The target is a DUF2993 domain-containing protein from Calotrichaceae.

Target sequence: MPNNPGLGEQALNKAAEIGITSQLDEVENLDVNVKTDPLKLMQGELDSVKIDGEGLVMQKSLRVEELHMQVDNVAINPLSVAFGKVELTRPTQGSAKIVLTETDINCAFNSDYIRSKLQSQTINLSGQPVAVSLKQVDFHLPGQNRVELKADVQLDNNENHLVEFSAVPTVSANGKTINLENVEYPQGEESSSITQSLIDATSEILNLDNFDLQGMTLTIKGLYPEVGQFIIAAEAYVEQIPSA

Starting minibinder sequence: QNLLKSILKFIAGMFQLTIGIVGTAAYLIAAKAFGDDDDDEELEKLFEKNMKRFEKLFKRFLEKN

The predicted pose of the binder on its target:
């Protein structure tokens, strides 16, 4: 092992790139940049880790066009690694920005993995639970901070409806909820009633407090729907890394 | 609703992977720099073992909804 600190950082960057790449289904590009020094490294401490990725695929179907992530002041108990655990000695803060393209979002909606999760949903329509099946989803990013969605929905009474709306996604002041504002309905009143019920159900589910993040607090800092791409900015406060 | 949830869980999972894998790699590189020759083979086995643990953890984390 060379004793040059610069070579140690290069080896760390490469090992991290290999390790992270091995956890994803596809990677077009991944660049890891770790800042530390030999004494901090021996103590399990890193000044920062920066990740810049392109074309990242997980769960065979969810593709992210770009990922930019940074974590600061990482401190790990070195002895925990010997037992296959990563025990933090202090909380770690980080930030991330991801870019999703309209094409990637539509591919994800129509993938076998996500379609299995969209089937057999139950919504509350006029006080009654109704089972719905999403047959096809067409997602569009026209710009002006709007998202547009068309979905072919089948009710459990075998009625088929086209759910179509556009809206402005917004983040609550605490960064934990996402709301759809300025909703527009190109469809008639009947489709609008079913669409509103689906929007209400969706808005309730988009609350980060309902997620089990296993030792992490995630805060949404911004949602930026642009022409053809959707940008999400988030911050994290990581207290522990789960162990098997 | 499921897509946005999946994306947010991806972001959270990437933080976990970044800290965990980089931390594991950092420990093993430091240990290799100050260990003897017998340690090199054990360190490589430990790295592979931890990568398998992260693979299992990451898949389980993403499948939880």
């Amino acid at each position: 092992m060379p004793n040059n600190p610069g070579l140690g950082e290069q080896a760390l960057n490469k090992a991290a790139e290999i390790g992270i790449t091995s956890q994803l289904d596809e990677v077009e590009n991944l660049d890891v940049n770790v800042k530390t020094d030999p004494l901090k490294l021996m103590q399990g401490e890193l000044d920062s880790v920066k990740i810049d990725g392109e074309g990242l695929v997980m769960q065979k179907s969810l593709r992210v066009e770009e990922l930019h992530m940074q974590v600061d002041n990482v401190a790990i108990n070195p002895l925990s690694v010997a037992f296959g655990k990563v025990e933090l000695t202090r909380p770690t803060q980080g930030s991330a920005k991801i870019v999703l393209t309209e094409t990637d979002i539509n591919c994800a909606f129509n993938s076998d993995y996500i379609r299995s999760k969209l089937q057999s949903q139950t919504i509350n329509l006029s006080g009654q639970p109704v089972a719905v099946s999403l047959k096809q989803v067409d997602f569009h990013l026209p710009g002006q901070n709007r998202v547009e969605l068309k979905a072919d929905v089948q009710l459990d009474n075998n009625e088929n409806h086209l759910v179509e709306f556009s809206a402005v996604p917004t983040v609550s002041a605490n960064g934990k909820t996402i709301n759809l504002e300025n909703v527009e309905y190109p469809q008639g009143e009947e489709s609008s009633s079913i669409t509103q019920s689906l929007i209400d159900a969706t808005s309730e589910i988009l609350n980060l407090d309902n997620f089990d993040l296993q030792g992490m607090t995630l805060t949404i800092k911004g949602l930026y729907p642009e022409v053809g791409q959707f940008i999400i900015a988030a911050e994290a406060y990581v207290e522990q890394i789960p162990s098997a | 609703q499921n897509l946005l949830k999946s994306i947010l869980k991806f972001i959270a999972g990437m933080f976990q992977l970044t800290i965990g894998i980089v931390g594991t790699a950092a420990y093993l590189i430091a240990a290799k720099a100050f260990g003897d020759d017998d340690d090199d083979e054990e360190l490589e086995k430990l790295f592979e073992k931890n990568m398998k643990r992260f693979e299992k953890l990451f898949k389980r984390f993403l499948e939880k909804n």

All structures and binding effects described here were computed, and none has been checked by experiment.

The first design changed the binder's Leu4 to Phe in helix 1 and Glu63 to Asp in helix 2, and it was predicted to bind more tightly than the start. Leu4 had rested against the target's Ile178 and Leu206. Phe kept both and reached Leu208, Phe211 and Ile220, whereas Asp63 made no lasting contact. Better filling of this hydrophobic pocket was the likelier explanation, and the design became the current lead.

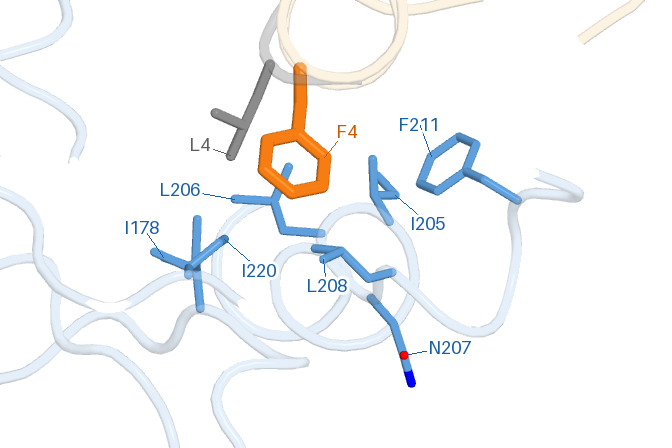
Leu4 to Phe near the target's Ile178, Leu206 and Phe211, with the old side chain gray, the new one orange and target residues blue. The close-ups each come from a single predicted structure, whose polar contacts are dashed; the text goes by what most predictions agree on, which may be fewer bonds.

Changing Leu8 to Tyr, Tyr27 to Met and Leu62 to Tyr left predicted affinity about the same. Tyr8 extended beyond the target's Leu208 and Phe211 to Leu213, Leu218 and Ile220, hydrogen-bonding to the Leu218 backbone. Met27 added target Gly44, and Tyr62 traded a hydrogen bond with target Gln59 for one with Ser61. The extra contacts brought no net benefit, and the current lead stayed.

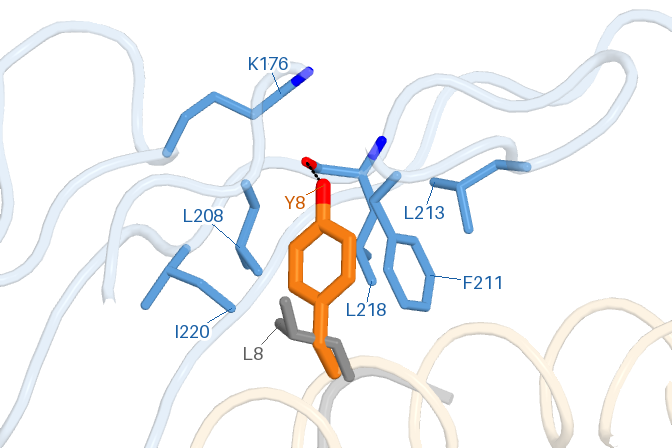
Leu8 to Tyr beside the target's Leu208, Phe211 and Leu218.

With Phe4 to Tyr and Ala25 to Ser, the binder was expected to be much weaker, and no reliable bound structure emerged. Each change added a hydroxyl near nonpolar target residues, Tyr4 in the Ile178 pocket and Ser25 at the fringe of Leu12 and Ala15. Burying a hydroxyl without a partner is costly, which may explain the loss. Neither change was kept.

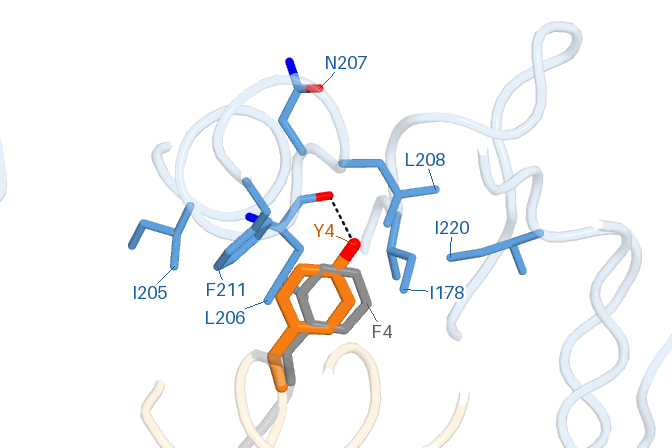
Phe4 to Tyr among the target's Ile178, Leu206 and Ile220.

Leu8 to Met and Gln16 to Tyr, both in helix 1, were together predicted to stabilize the complex. Flexible Met8 retained the target's Leu208 and Phe211 and reached Leu218, Ile220 and Ile232. Gln16 had lain against target Met216 and Pro242; Tyr added Gly215, Val238 and Ile241, with hydrogen bonds to the backbone of Leu213, Gly215 and Met216. Either change could have helped, and both entered the current lead.

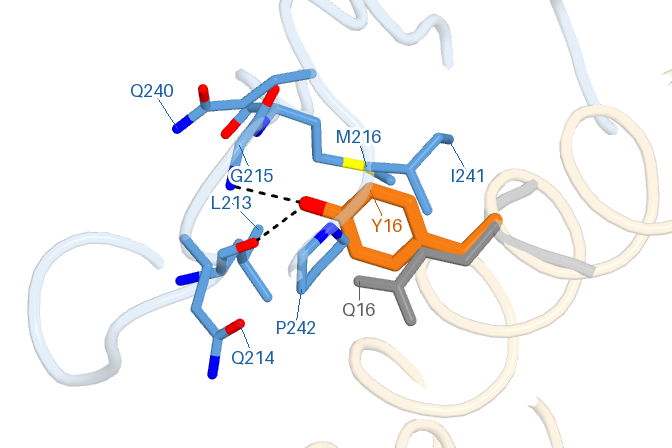
Gln16 to Tyr beside the target's Leu213, Met216 and Pro242.

Predicted affinity was far lower after Val22 to Tyr and Leu57 to Met, and the binder sat differently on the target. Val22 had touched the target's Val49, but Tyr lay against Leu24, Leu56, Leu67 and Met69. Residue 57, in helix 2, moved from target Pro242 and Ser243 to Phe211, Asp212 and Leu213. The ring may have been too large for valine's space. The design was dropped.

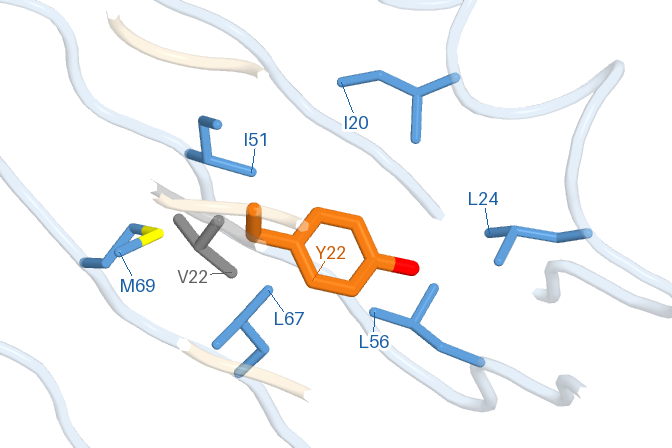
Val22 to Tyr near the target's Leu24, Leu56 and Met69, with the old binder overlaid on the new pose.

The next design combined Leu3 to Ile, Phe4 to Leu, Met8 to Glu and Met14 to Leu, and was predicted to bind much more weakly. It yielded no trustworthy placement and was discarded. Glu8 introduced a charge where Met had nestled among the target's Leu208, Leu218 and Ile232, while Leu4 removed the ring from the adjacent pocket. Both were plausible causes, though the other changes could also have contributed.

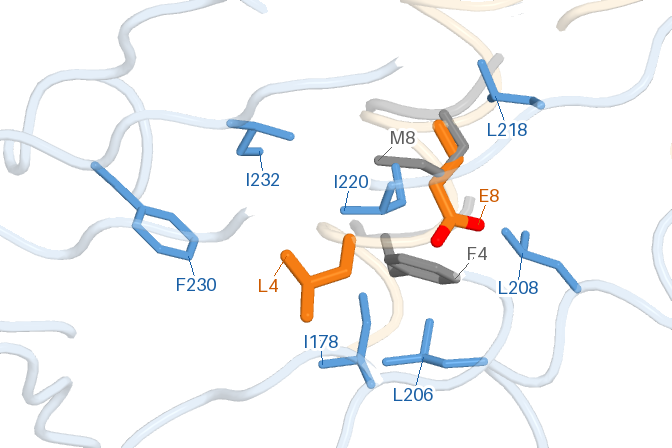
Phe4 to Leu and Met8 to Glu near the target's Leu206, Leu208 and Ile232.

Tyr16 to Phe with Glu55 to Gln made little difference to predicted affinity, so the current lead remained. Phe16 lost the hydrogen bonds to the target backbone but still covered the target's Met216, Val238, Ile241 and Pro242. Gln55 preserved the backbone hydrogen bond with target Gln23. This suggested that the ring at position 16 mattered more than its hydroxyl.

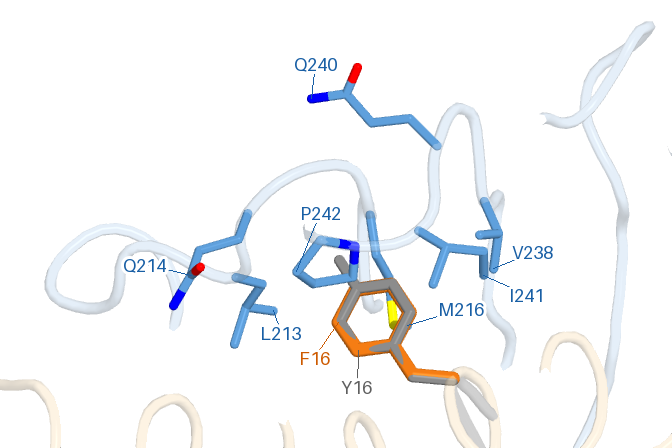
Tyr16 to Phe beside the target's Met216, Val238 and Ile241.

Met14 to Leu, Met51 to Asn and Phe54 to Asn were predicted to destabilize the complex severely. Leu14 held the target's Leu67 and Met69 but exchanged Leu24 and Met58 for Ile20. In helix 2, Asn51 lost methionine's contacts with target Gly19 and Gln23, and Asn54 only grazed Val86, where Phe had packed. Short polar side chains probably gave this helix too little support, although Leu14 could not be excluded. None was retained.

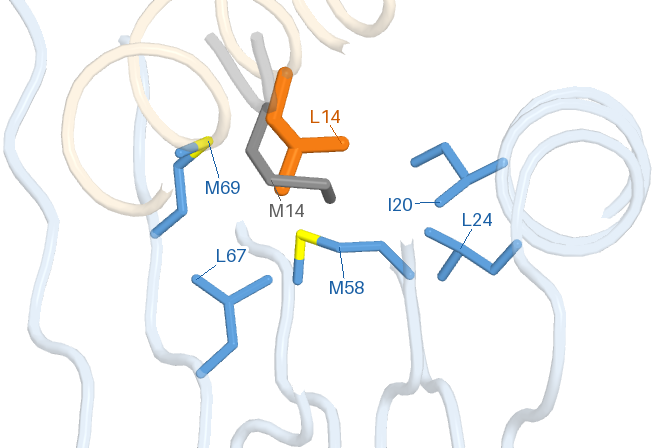
Met14 to Leu among the target's Ile20, Leu67 and Met69.

A design with Gln1 to Met, Leu3 to Val and Lys59 to Arg was expected to be a stronger binder and became the current lead. Val3 touched the target's Ala108 as well as Phe109, which Leu had already reached. Met1 merely brushed target Leu118, and residue 59 had no steady partner before or after. These small differences did not clearly explain the gain.

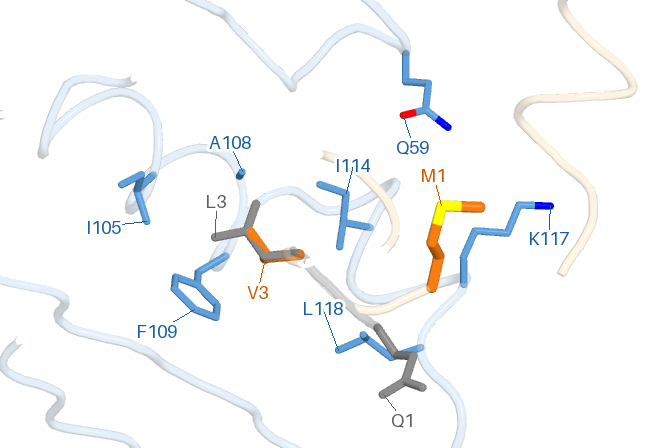
Leu3 to Val and Gln1 to Met near the target's Ala108, Phe109 and Leu118.

Leu17 to Val, Phe54 to Tyr and Glu55 to Lys gave higher predicted affinity, and all were carried forward. Val17 still met the target's Gln23, and Lys55 kept the backbone hydrogen bond to it. Tyr54 touched target Val86 and Ile241 more lightly than Phe had. Meanwhile, the binder's Arg59 formed a salt bridge with target Asp25, and its Arg53 hydrogen-bonded to the backbone of target Gly84. Replacing a negative charge with a positive one may have favored the approach of helix 2 to Asp25.

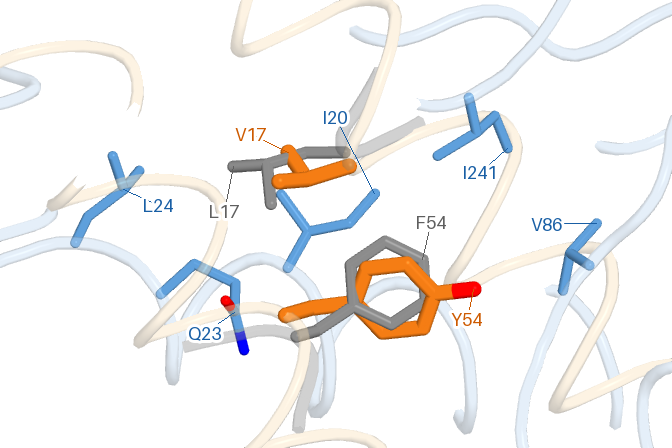
Phe54 to Tyr and Leu17 to Val near the target's Gln23, Val86 and Ile241.

Reverting Met1 to Gln, Phe4 to Leu, Tyr16 to Gln and Lys55 to Glu was predicted to make binding far weaker. Leu4 no longer reached the target's Phe211 or Ile220. Gln16 lost target Gly215, Val238 and Ile241 and hydrogen-bonded only to Leu213. Gln1 gave up target Gln121, while Glu55 kept its backbone bond. The result was consistent with both rings being important, without separating them from the other changes. The current lead stood.

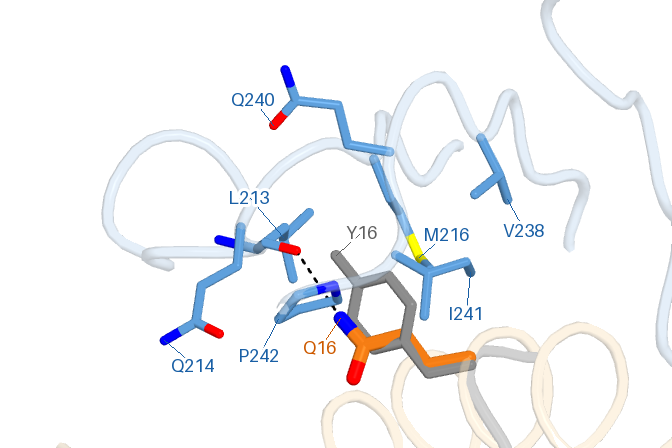
Tyr16 to Gln beside the target's Leu213, Met216 and Pro242.

Farther along helix 1, Ile21 to Val, Gly23 to Met, Ile29 to Leu and Ala30 to Glu produced a design predicted to bind more tightly. Gly23 had scarcely met the target, whereas Met lay against its Glu45, Leu46, Val74 and Ile76. Val21 kept target Gly19 and Ile20 but lost Gln23, Leu29 kept Ala11 and Leu12, and Glu30 stayed peripheral. Filling the gap beside glycine with a good helix former seemed the main advantage, though it was not tested alone. This became the current lead.

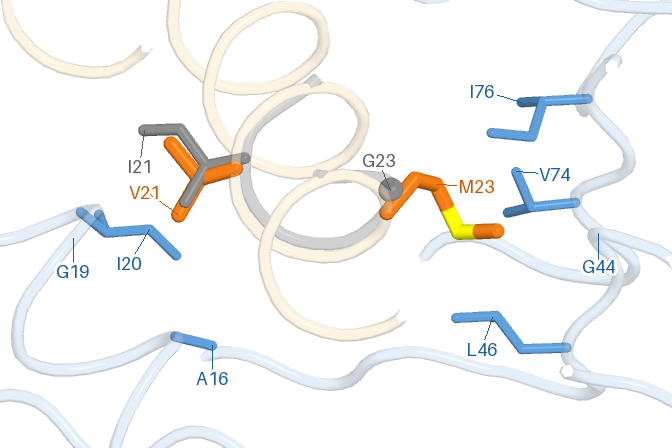
Ile21 to Val and Gly23 to Met near the target's Ile20, Leu46 and Ile76.

Predicted affinity was essentially unchanged by Ala33 to Asn and Phe61 to Ser. Residue 33 had no stable target contact in either form. Near the end of helix 2, Phe61 had covered the target's Leu213 and Gln214, and Ser touched Pro242 instead. This ring appeared dispensable, but the changes were not adopted.

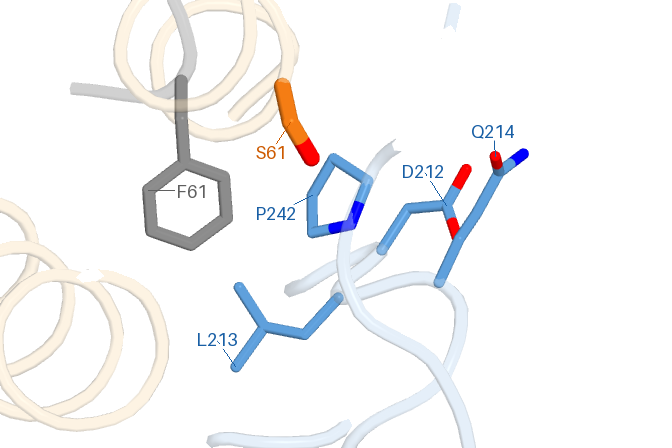
Phe61 to Ser near the target's Leu213, Gln214 and Pro242.

Ile7 to Thr with Phe47 to Tyr was expected to give a weaker binder, and the pair was set aside. Ile7 had packed against the target's Leu100, while Thr met Ile98 instead, and the binder's Met8 and Phe10 lost some packing. Residue 47 only skimmed target Ala15 and Gly19 either way. A smaller, more polar side chain at position 7 probably suited its hydrophobic surroundings poorly.

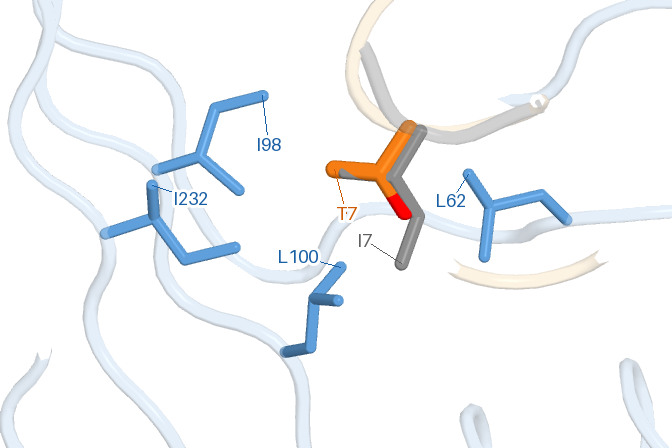
Ile7 to Thr beside the target's Ile98 and Leu100.

Gly20 to Met, Val21 to Phe and Leu57 to Trp lowered predicted affinity, leaving the current lead in place. Met20 gained the target's Ile241, Phe21 added Gln23, and Trp57 exchanged Ser243 for Pro242. However, the binder's Val17 lost target Ile20 and Gln23, and its Phe10 lost target Leu24. The added bulk may have pushed neighboring side chains away from the target.

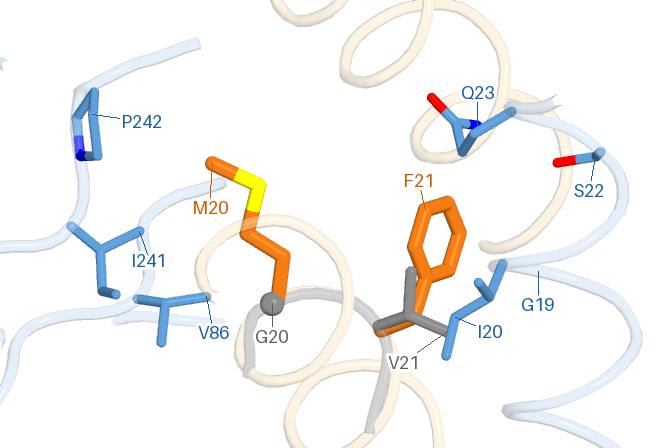
Val21 to Phe and Gly20 to Met near the target's Ile20, Gln23 and Ile241.

After Met14 to Phe and Tyr54 to His, the design was predicted to bind about as tightly as the current lead. Phe14 kept the target's Leu67 and Met69 and added Ile20, Leu24 and Ile51, while His54, like Tyr, only brushed Gln23 and Val86. The binder's Phe10 and Phe15 lost target Leu56 and Leu218 respectively, perhaps offsetting the new packing. Neither change was kept.

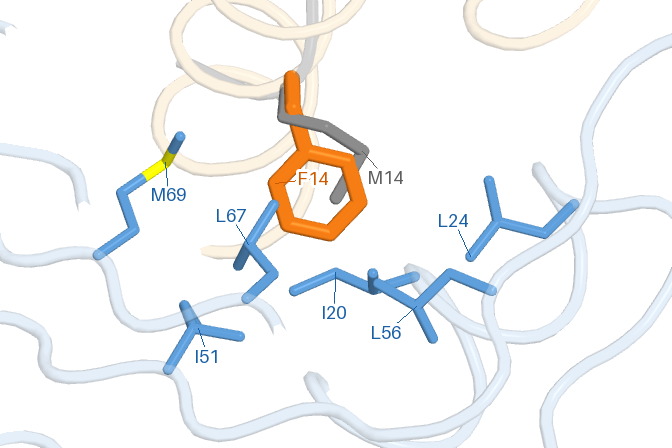
Met14 to Phe among the target's Ile20, Ile51 and Met69.

The best design overall was the one that introduced Met23, and it was predicted to bind far more tightly than the start.

Final sequence: MNVFKSIMKFIAGMFYVTIGVVMTAAYLLEAKAFGDDDDDEELEKLFEKNMKRYKKLFRRFLDKN

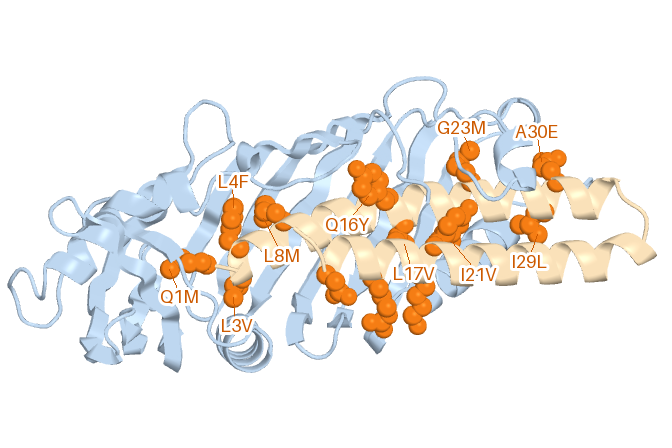
The whole final complex, with the target pale blue, the binder pale orange and side chains that differ from the start as orange spheres.

Taken together, the predictions favored a long hydrophobic face on helix 1, although grouped changes left individual contributions uncertain. The better designs had Phe at binder position 4 against the target's Ile178, Leu206 and Ile220, Ile at 7 against Leu100, and Met at 8 toward Ile232. Position 16 suited an aromatic ring, Tyr or Phe, beside target Met216 and Ile241, and position 23 suited Met against Leu46 and Ile76. Position 14 accepted Met or Phe. The binder's Phe10, Ile11, Phe15 and Ile19 also packed into nonpolar target surfaces but were never varied.

On helix 2, the predictions favored keeping Met51 near target Gln23 and a ring at 54, with Lys55 and Arg59 on the side facing target Asp25. Binder positions 33 and 61 seemed tolerant. The models argued against polar or charged side chains at 4, 7 and 8, Asn at 51 and 54, and extra bulk at 20 to 22. More contacts alone did not ensure higher predicted affinity: a side chain also had to match the space and polarity around it.